User: The surface this small helical binder covers is a patch of helices and loops on a TIR domain-containing protein from Pseudomonadota.

Target: MIAKSMDSGAVLRESSELDPSTKKFDVFLCHAIRDAEIVLGAKRILEQQNLQVYVDWIVDPEMDRTAVTAKTAATLRNRMQCSSSLLYLFSNNSKRSRWMPWELGYFDGLKGNVGVLPVTPDIGDLDFTQEEYLDLYPKVELINSSLIVNRTKNNPVRAEDRDNYKPFSSWVGGTDKLRL

Starting binder: MKLEDMDEDQLEGALYRVYQEAVVKAEKDPEEYAYLRELAREVAKKLDALDEGEGEEREELIEDLKELFREILEEIEKGGVSEEYRERWRRYRQ

Predicted structure:
Amino acid sequence: MIAKSMDSGAVLRESSELDPSTKKFDVFLCHAIRDAEIVLGAKRILEQQNLQVYVDWIVDPEMDRTAVTAKTAATLRNRMQCSSSLLYLFSNNSKRSRWMPWELGYFDGLKGNVGVLPVTPDIGDLDFTQEEYLDLYPKVELINSSLIVNRTKNNPVRAEDRDNYKPFSSWVGGTDKLRL
Amino acid sequence: MKLEDMDEDQLEGALYRVYQEAVVKAEKDPEEYAYLRELAREVAKKLDALDEGEGEEREELIEDLKELFREILEEIEKGGVSEEYRERWRRYRQ
């Protein structure tokens, strides 16, 4: 049936298939609960890049994200531990989220592959005090059908722009998190 | 707990669960659930307005949201649902 040795991380995974709590994801999609339509759109775009995406109300529908409880925190920690990256879906609704800042901080400390996924390039009149905080992390964009991670432009350490952006797969697999 | 007995946090939680269900159904079958999609979008708009509202405006929005919640559940159930699904939402109908 299944080869016993696992190597490239290509497959796997009897335990992943039989125990949903250990399923691996490429992206933990950190989002406001009011953004459901945007979340489905973002999930679809990421899946077109062959990425497995965690969306809590899709994967863990019994979890109540409106309550801040130890059980909810434990579930979210487990899912983040099983994810290769966290993408922070930046929208008008992000400022009211109880869990998004906590998830961001936890994942940054855990693995560091944190990127900001803006829902619109023009976030114009958002009086968003968290905006300075989010500038620490690279931006994730779809450019010419490729998912690209860009370091914040306020870092003059590198002379070439190519040192400041990577394909998503190289970013996840590499050691440079592109954060400030 | 009945819908009218909920505080705002409890109502918001219930609204989000039914909103997410509505969005998922409308994405899977847009023609069948076009009206449900409209209702879901109205919930999102009124929740945004609720964040900005005060006084009588908030009270009116809350009542509107309760009406939308009931209507969304009715629309979801028209398509047939499992008993497990009905049990999940039973407390909100009483």

How do the two fit together?

Expert: The binder's first helix lies across target I33, A36, L40 and W57, while its second offers charged side chains to target R34 and E37. All structures here are computed, and every change in binding is a prediction rather than a measurement. Each mutant is compared with the template, the best design so far.

User: What does L47→I do in the binder's second helix?

Expert: Predicted binding is essentially unchanged, so the template stays. Leucine rests against target R34 and hydrogen bonds to it through the backbone. Isoleucine keeps the side-chain contact without that bond, and binder V23 loses touch with target L40. Either hydrophobic shape seems acceptable beside the arginine.

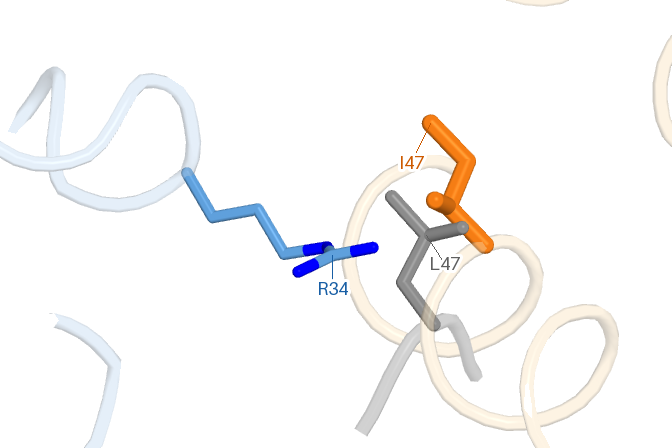
L47→I beside target R34, with the old side chain in gray, the new one in orange and target residues in blue. These views use one predicted model apiece and draw its polar contacts as dashes; some don't hold up in repeat predictions, and the text doesn't count them.

User: And Y16→E, in the first helix?

Expert: It improves predicted binding and becomes the template. Tyrosine lies against target I33. Glutamate preserves that contact and adds a salt bridge to target R34, while binder Q20 also settles against I33. The likely advantage is a side chain with a nonpolar stem for the isoleucine and a negative tip for the arginine.

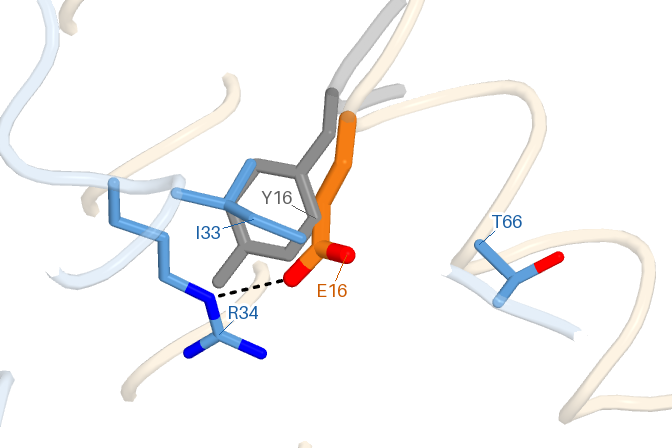
Y16→E with target I33, R34 and T66.

User: What about L3→I/V24→Y/E87→R?

Expert: Predicted binding is improved, and all three mutations are carried forward. Valine at 24 reaches only target W57, whereas tyrosine spreads over L40, W57 and I58. Binder positions 3 and 87 have no lasting target contact before or after, and binder R17 loses a hydrogen bond to the backbone of target P61. A larger ring covering a hydrophobic patch is a plausible explanation, though the mutations are not tested separately.

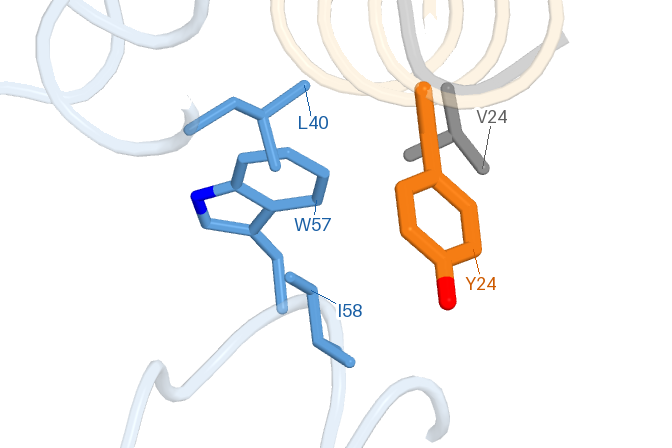
V24→Y with target L40, W57 and I58.

User: How does R17→L fare?

Expert: Predicted binding is reduced, and arginine stays. In this template, binder R17 lies along target D64 and forms a salt bridge with it. Leucine, shorter and uncharged, finds no stable partner, which suggests that this position needs reach and positive charge.

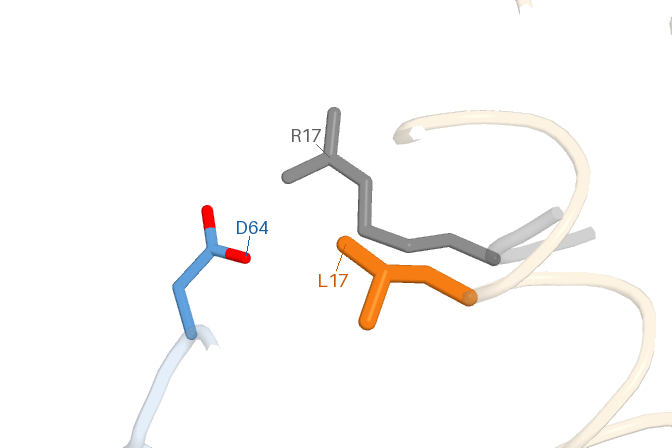
R17→L near target D64.

User: What happens with E12→W/E52→R?

Expert: The pair reduces predicted binding and is dropped. Binder E12 forms a salt bridge with target R34, and binder E52 with target R96, but neither replacement holds a target contact. Binder D48 also loses its bridge to R34. Stripping acids from a surface that faces arginines probably explains the result, although the cost cannot be divided between the mutations.

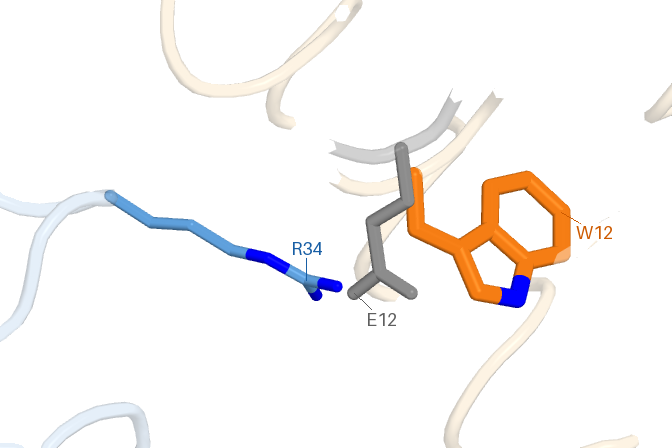
E12→W near target R34.

User: And E12→N alone?

Expert: Predicted binding stays about level, and the template keeps E12. Asparagine replaces the salt bridge to target R34 with a hydrogen bond. A neutral polar group appears sufficient here, perhaps because other binder acids still surround that arginine.

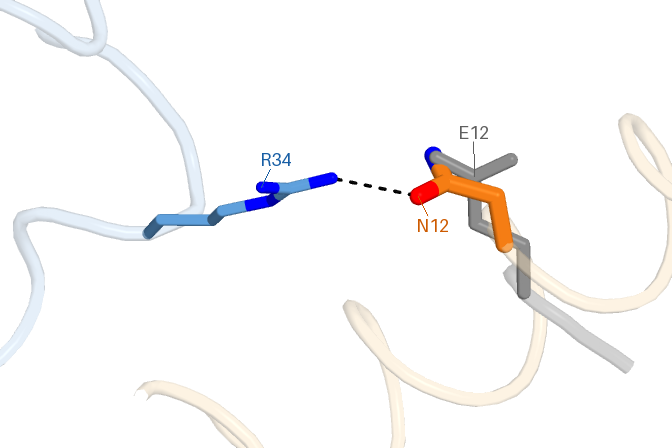
E12→N beside target R34.

User: What comes of Y19→H/Y24→I/D51→I?

Expert: Predicted binding is greatly reduced, so none is kept. Binder Y19 rests against target R34 and A36 and hydrogen bonds to the R34 backbone, while histidine only grazes R34. Isoleucine at 24 retains target W57 but gives up L40 and I58. At 51, a salt bridge to R34 gives way to a nonpolar contact with target R96.

Binder E12 and E16 lose their bridges to R34 too, and binder R41 no longer lies against target E37. Both the charged and the hydrophobic parts of the interface thin out, so no single mutation can be blamed.

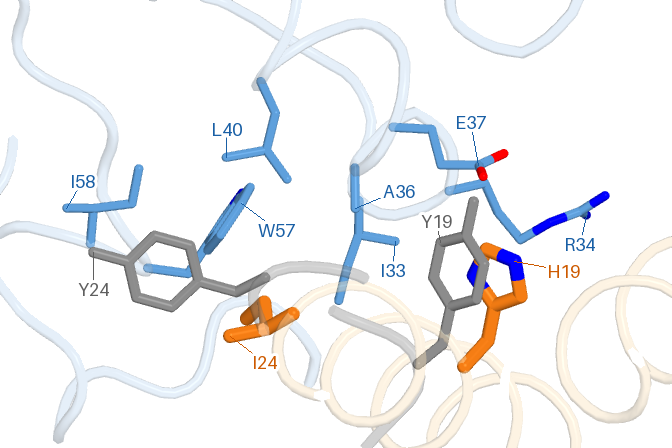
Y19→H and Y24→I with target I33, R34, A36, E37, L40, W57 and I58.

User: What about E12→D/R37→E?

Expert: This mutant has reduced predicted binding and is set aside. Aspartate at 12 still pairs with target R34. Binder R37 only brushes target E37, but its replacement puts a negative charge next to that acid, so repulsion is a likely contributor. Binder Y19 loses its hydrogen bond to the R34 backbone, and binder R41 its close fit against target E37. New hydrogen bonds from binder R17 and Q20 to the target backbone apparently do not compensate.

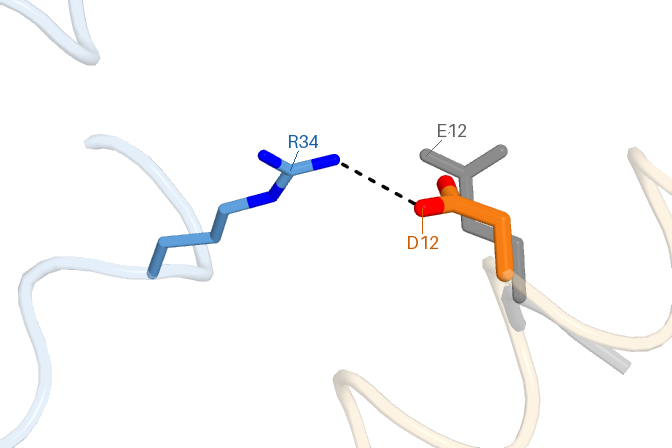
E12→D beside target R34.

User: How about L47→Q?

Expert: Predicted binding is reduced, leaving leucine in place. Both side chains lie against target R34, so the contacts alone do not explain the difference. Since isoleucine is tolerated and glutamine is less so, the position may prefer a hydrophobic side chain.

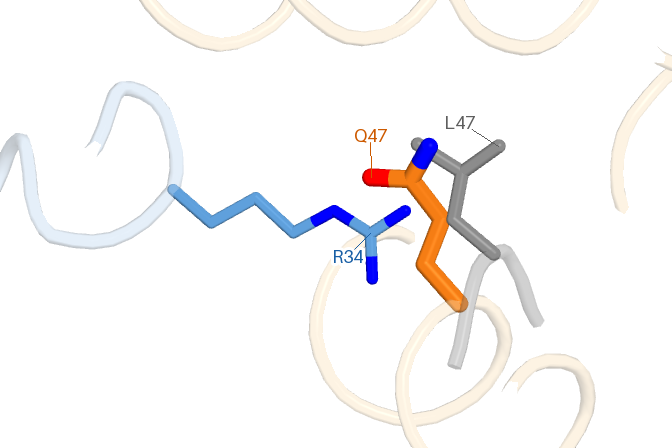
L47→Q beside target R34.

User: What does Y24→H/A44→L give?

Expert: Improved predicted binding, and a new template with both mutations. Histidine at 24 keeps target W57 and I58 but lets go of L40. In the second helix, alanine at 44 makes no lasting target contact, whereas leucine reaches R34. Arginine has a long hydrocarbon stem that leucine can lean on, which could be the source of the gain, but this pair does not isolate it.

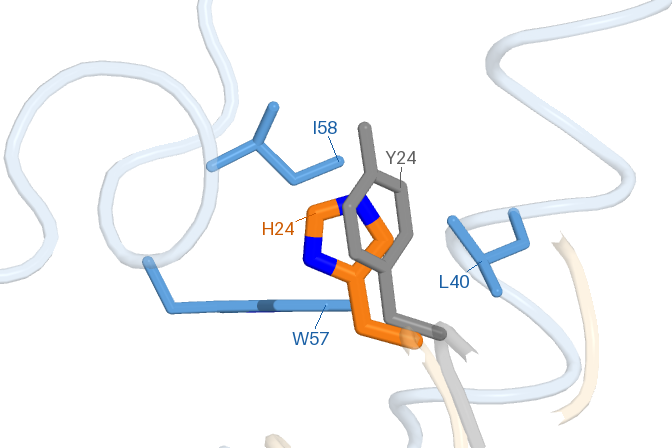
Y24→H with target L40, W57 and I58.

User: And H24→Y/R88→K?

Expert: There is no appreciable change in predicted binding, so the template keeps H24 and R88. Tyrosine touches the same target residues as histidine, W57 and I58. In the fourth helix, binder R88 hydrogen bonds to the backbone of target P61, which lysine merely skims. The mutations may each matter little, or their effects may cancel.

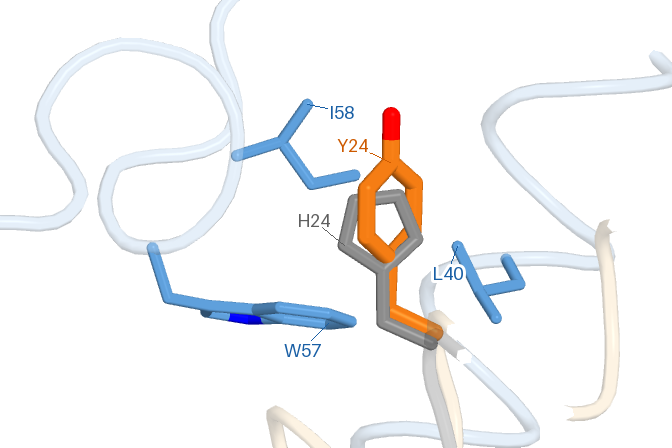
H24→Y with target L40, W57 and I58.

User: What is the result of E16→R/D48→Q?

Expert: Predicted binding is sharply reduced, and both acids stay. Binder E16 forms a salt bridge with target R34, and binder D48 with R34 and R96. Glutamine at 48 hardly reaches R34, while arginine at 16 keeps target I33 and turns to W57 and D56, forming a salt bridge with the latter. The binder docks differently, which suggests that the acids around R34 help set its orientation.

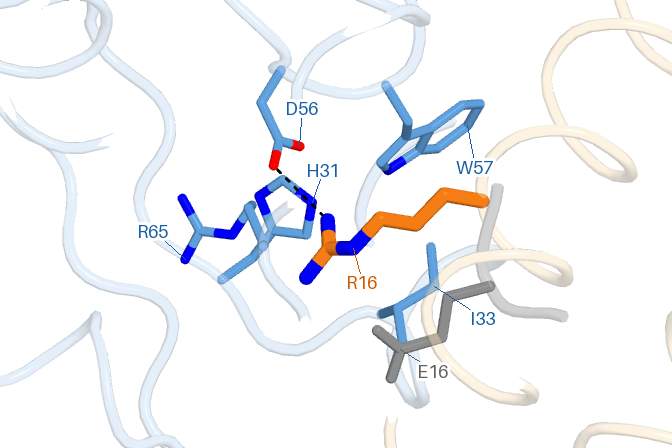
E16→R with target H31, I33, D56, W57 and R65, the old binder overlaid on the new pose.

User: What about H24→Y/Y85→F?

Expert: Predicted binding is improved, making this the template. Tyrosine at 24 holds target W57 and I58 and adds R13, while binder position 85 has no lasting target contact with either ring. The binder shifts, and its N-terminus meets a target loop: binder M1 hydrogen bonds to target S8, backbone to backbone, and binder I3 nestles against target M6 and D7.

In exchange, binder R41 eases away from target E37, binder L47 leaves target R34, and binder D48 loses its bridge to target R96. The new loop contacts may account for the gain. Tyrosine alone cannot be credited, since H24→Y brings no improvement when paired with R88→K.

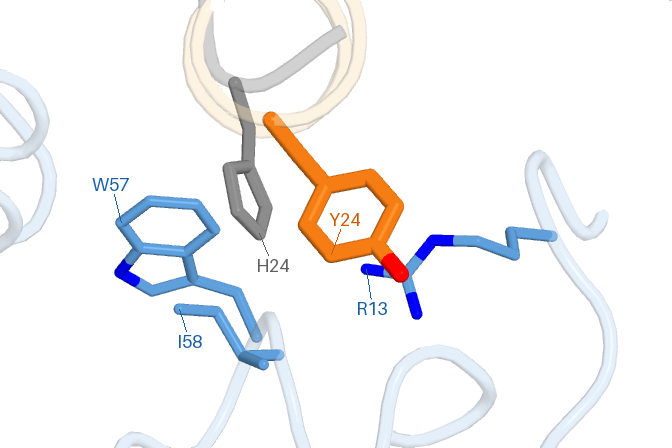
H24→Y with target R13, W57 and I58, the old binder overlaid on the new pose.

User: And L44→A?

Expert: Predicted binding is reduced by a large margin, so leucine stays. Alanine loses the contact with target R34, the binder shifts, and binder M1 and I3 release the target loop. Binder L47 and D51 regain R34, and binder R41 again lies against target E37, but this is evidently not enough. As a single mutation, it shows that L44 matters in this template, probably by steadying the whole pose.

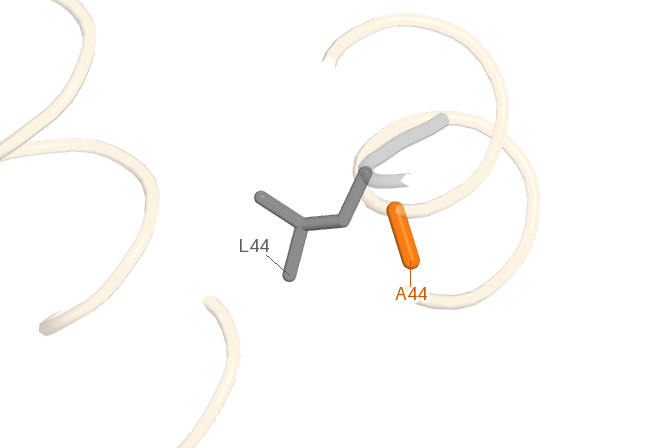
L44→A, with the old binder overlaid on the new pose and no target residue near enough to draw.

User: What happens with E16→R/Y24→V?

Expert: Predicted binding is greatly reduced, and the mutant is discarded. In the template, binder E16 engages target I33 and R34, and binder Y24 covers target R13, W57 and I58. The mutant cannot be placed reliably on the target, so its contacts are unknown. Reversing the charge beside R34 while shrinking the side chain over W57 plausibly weakens both anchors at once.

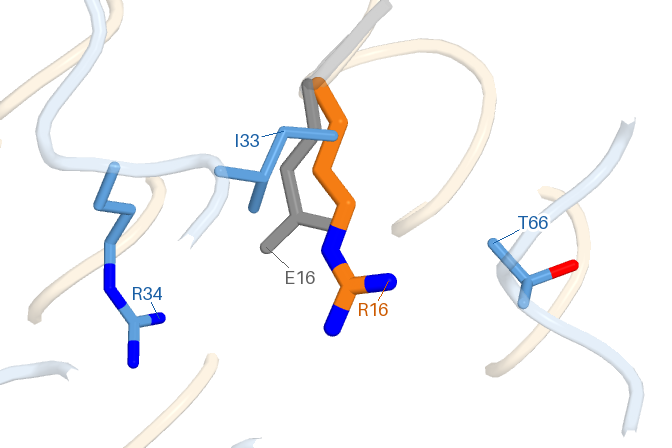
E16→R with target I33, R34 and T66.

User: How does A14→I/E74→D do?

Expert: It reduces predicted binding and is not kept. Binder A14 has no lasting target contact, and isoleucine there only brushes target M6 and S8. In the third helix, binder E74 grazes target M6, which aspartate does not reach. Binder D48 regains target R96, but binder R17 loses a hydrogen bond to the backbone of target S8, and binder L73 comes off target A10. The pair seems to disturb the fit against this loop.

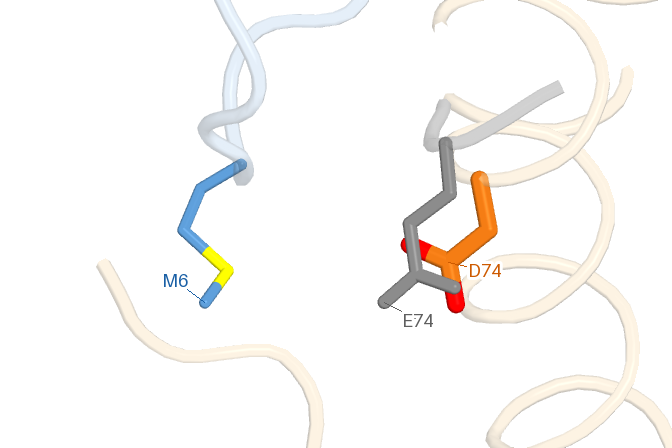
E74→D near target M6.

User: And M6→Q/E77→V in the binder?

Expert: Predicted binding is strongly reduced, and the template stands. Binder M6 lies against target S8, and binder E77 lightly touches target M6, but neither replacement keeps a stable contact. The binder shifts, and its M1 and I3 detach from the loop, while its Y19, L47 and D51 gain contacts with target R34. As with L44→A, a large loss accompanies release of the loop, which hints that holding it matters more than those extra R34 contacts.

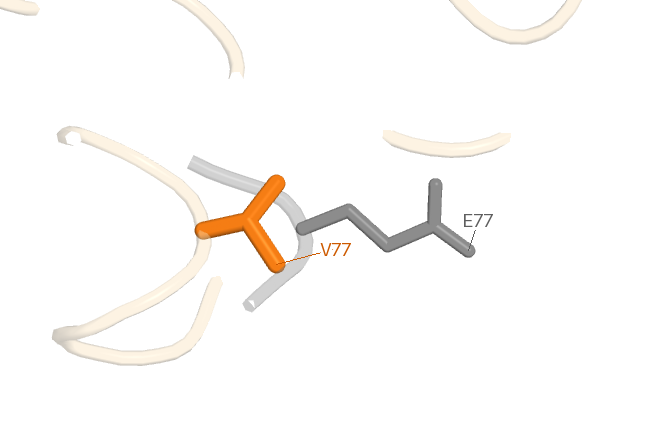
E77→V, with the old binder overlaid on the new pose and no target residue near enough to draw.

User: What about E12→D/E21→D?

Expert: Predicted binding is reduced, so both glutamates remain. Aspartate at 12 preserves the salt bridge to target R34. Binder E21 lies along target L12 and R13 and forms a salt bridge with R13, all of which aspartate loses. The binder shifts, with its D48 regaining target R96 and its M1 and I3 leaving the loop. Lost reach at 21 is the likelier cause, though E12→D is never tested alone.

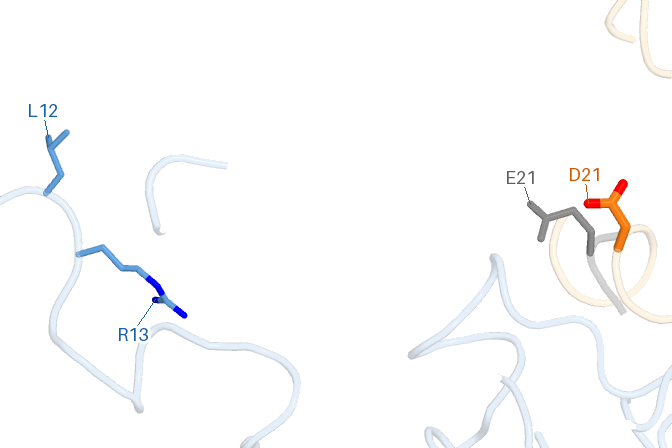
E21→D near target L12 and R13.

User: Which design comes out best overall?

Expert: The template produced by H24→Y/Y85→F, which carries L3→I/Y16→E/V24→Y/A44→L/Y85→F/E87→R relative to the start. Its predicted binding is greatly improved over the starting design, and its interface is modelled with confidence.

Final binder: MKIEDMDEDQLEGALERVYQEAVYKAEKDPEEYAYLRELAREVLKKLDALDEGEGEEREELIEDLKELFREILEEIEKGGVSEEFRRRWRRYRQ

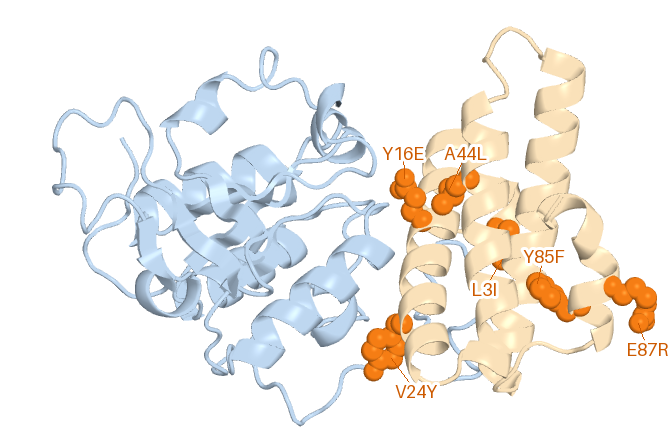
The final complex, with the target in pale blue, the binder in pale orange and side chains that differ from the start as orange spheres.

User: So what does this target want from a binder?

Expert: The predictions favor meeting target R34 with both negative charge and hydrophobic bulk. Glutamate at binder position 16 and leucine at 44 have the clearest support, with D48 and a polar residue at 12 alongside. Binder Y19, Q20 and V23 cover the neighboring surface, and an aromatic ring at 24 suits target W57 and I58.

They also favor long, complementary charges: binder R17 for target D64, binder E21 for target R13, binder E27 for target R44 and binder R41 for target E37. The target loop from M6 to A10 offers a further hold, through the backbone of binder M1 and the hydrophobic side chains of binder I3, M6, F69 and L73.

They disfavor alanine at binder position 44, leucine at 17 and glutamine at 47. Less certainly, because the evidence comes from combined mutations, they warn against arginine at 16, an acid facing target E37, shorter side chains at 19 and 21, small aliphatic residues at 24, and changes that loosen the binder's hold on the target loop.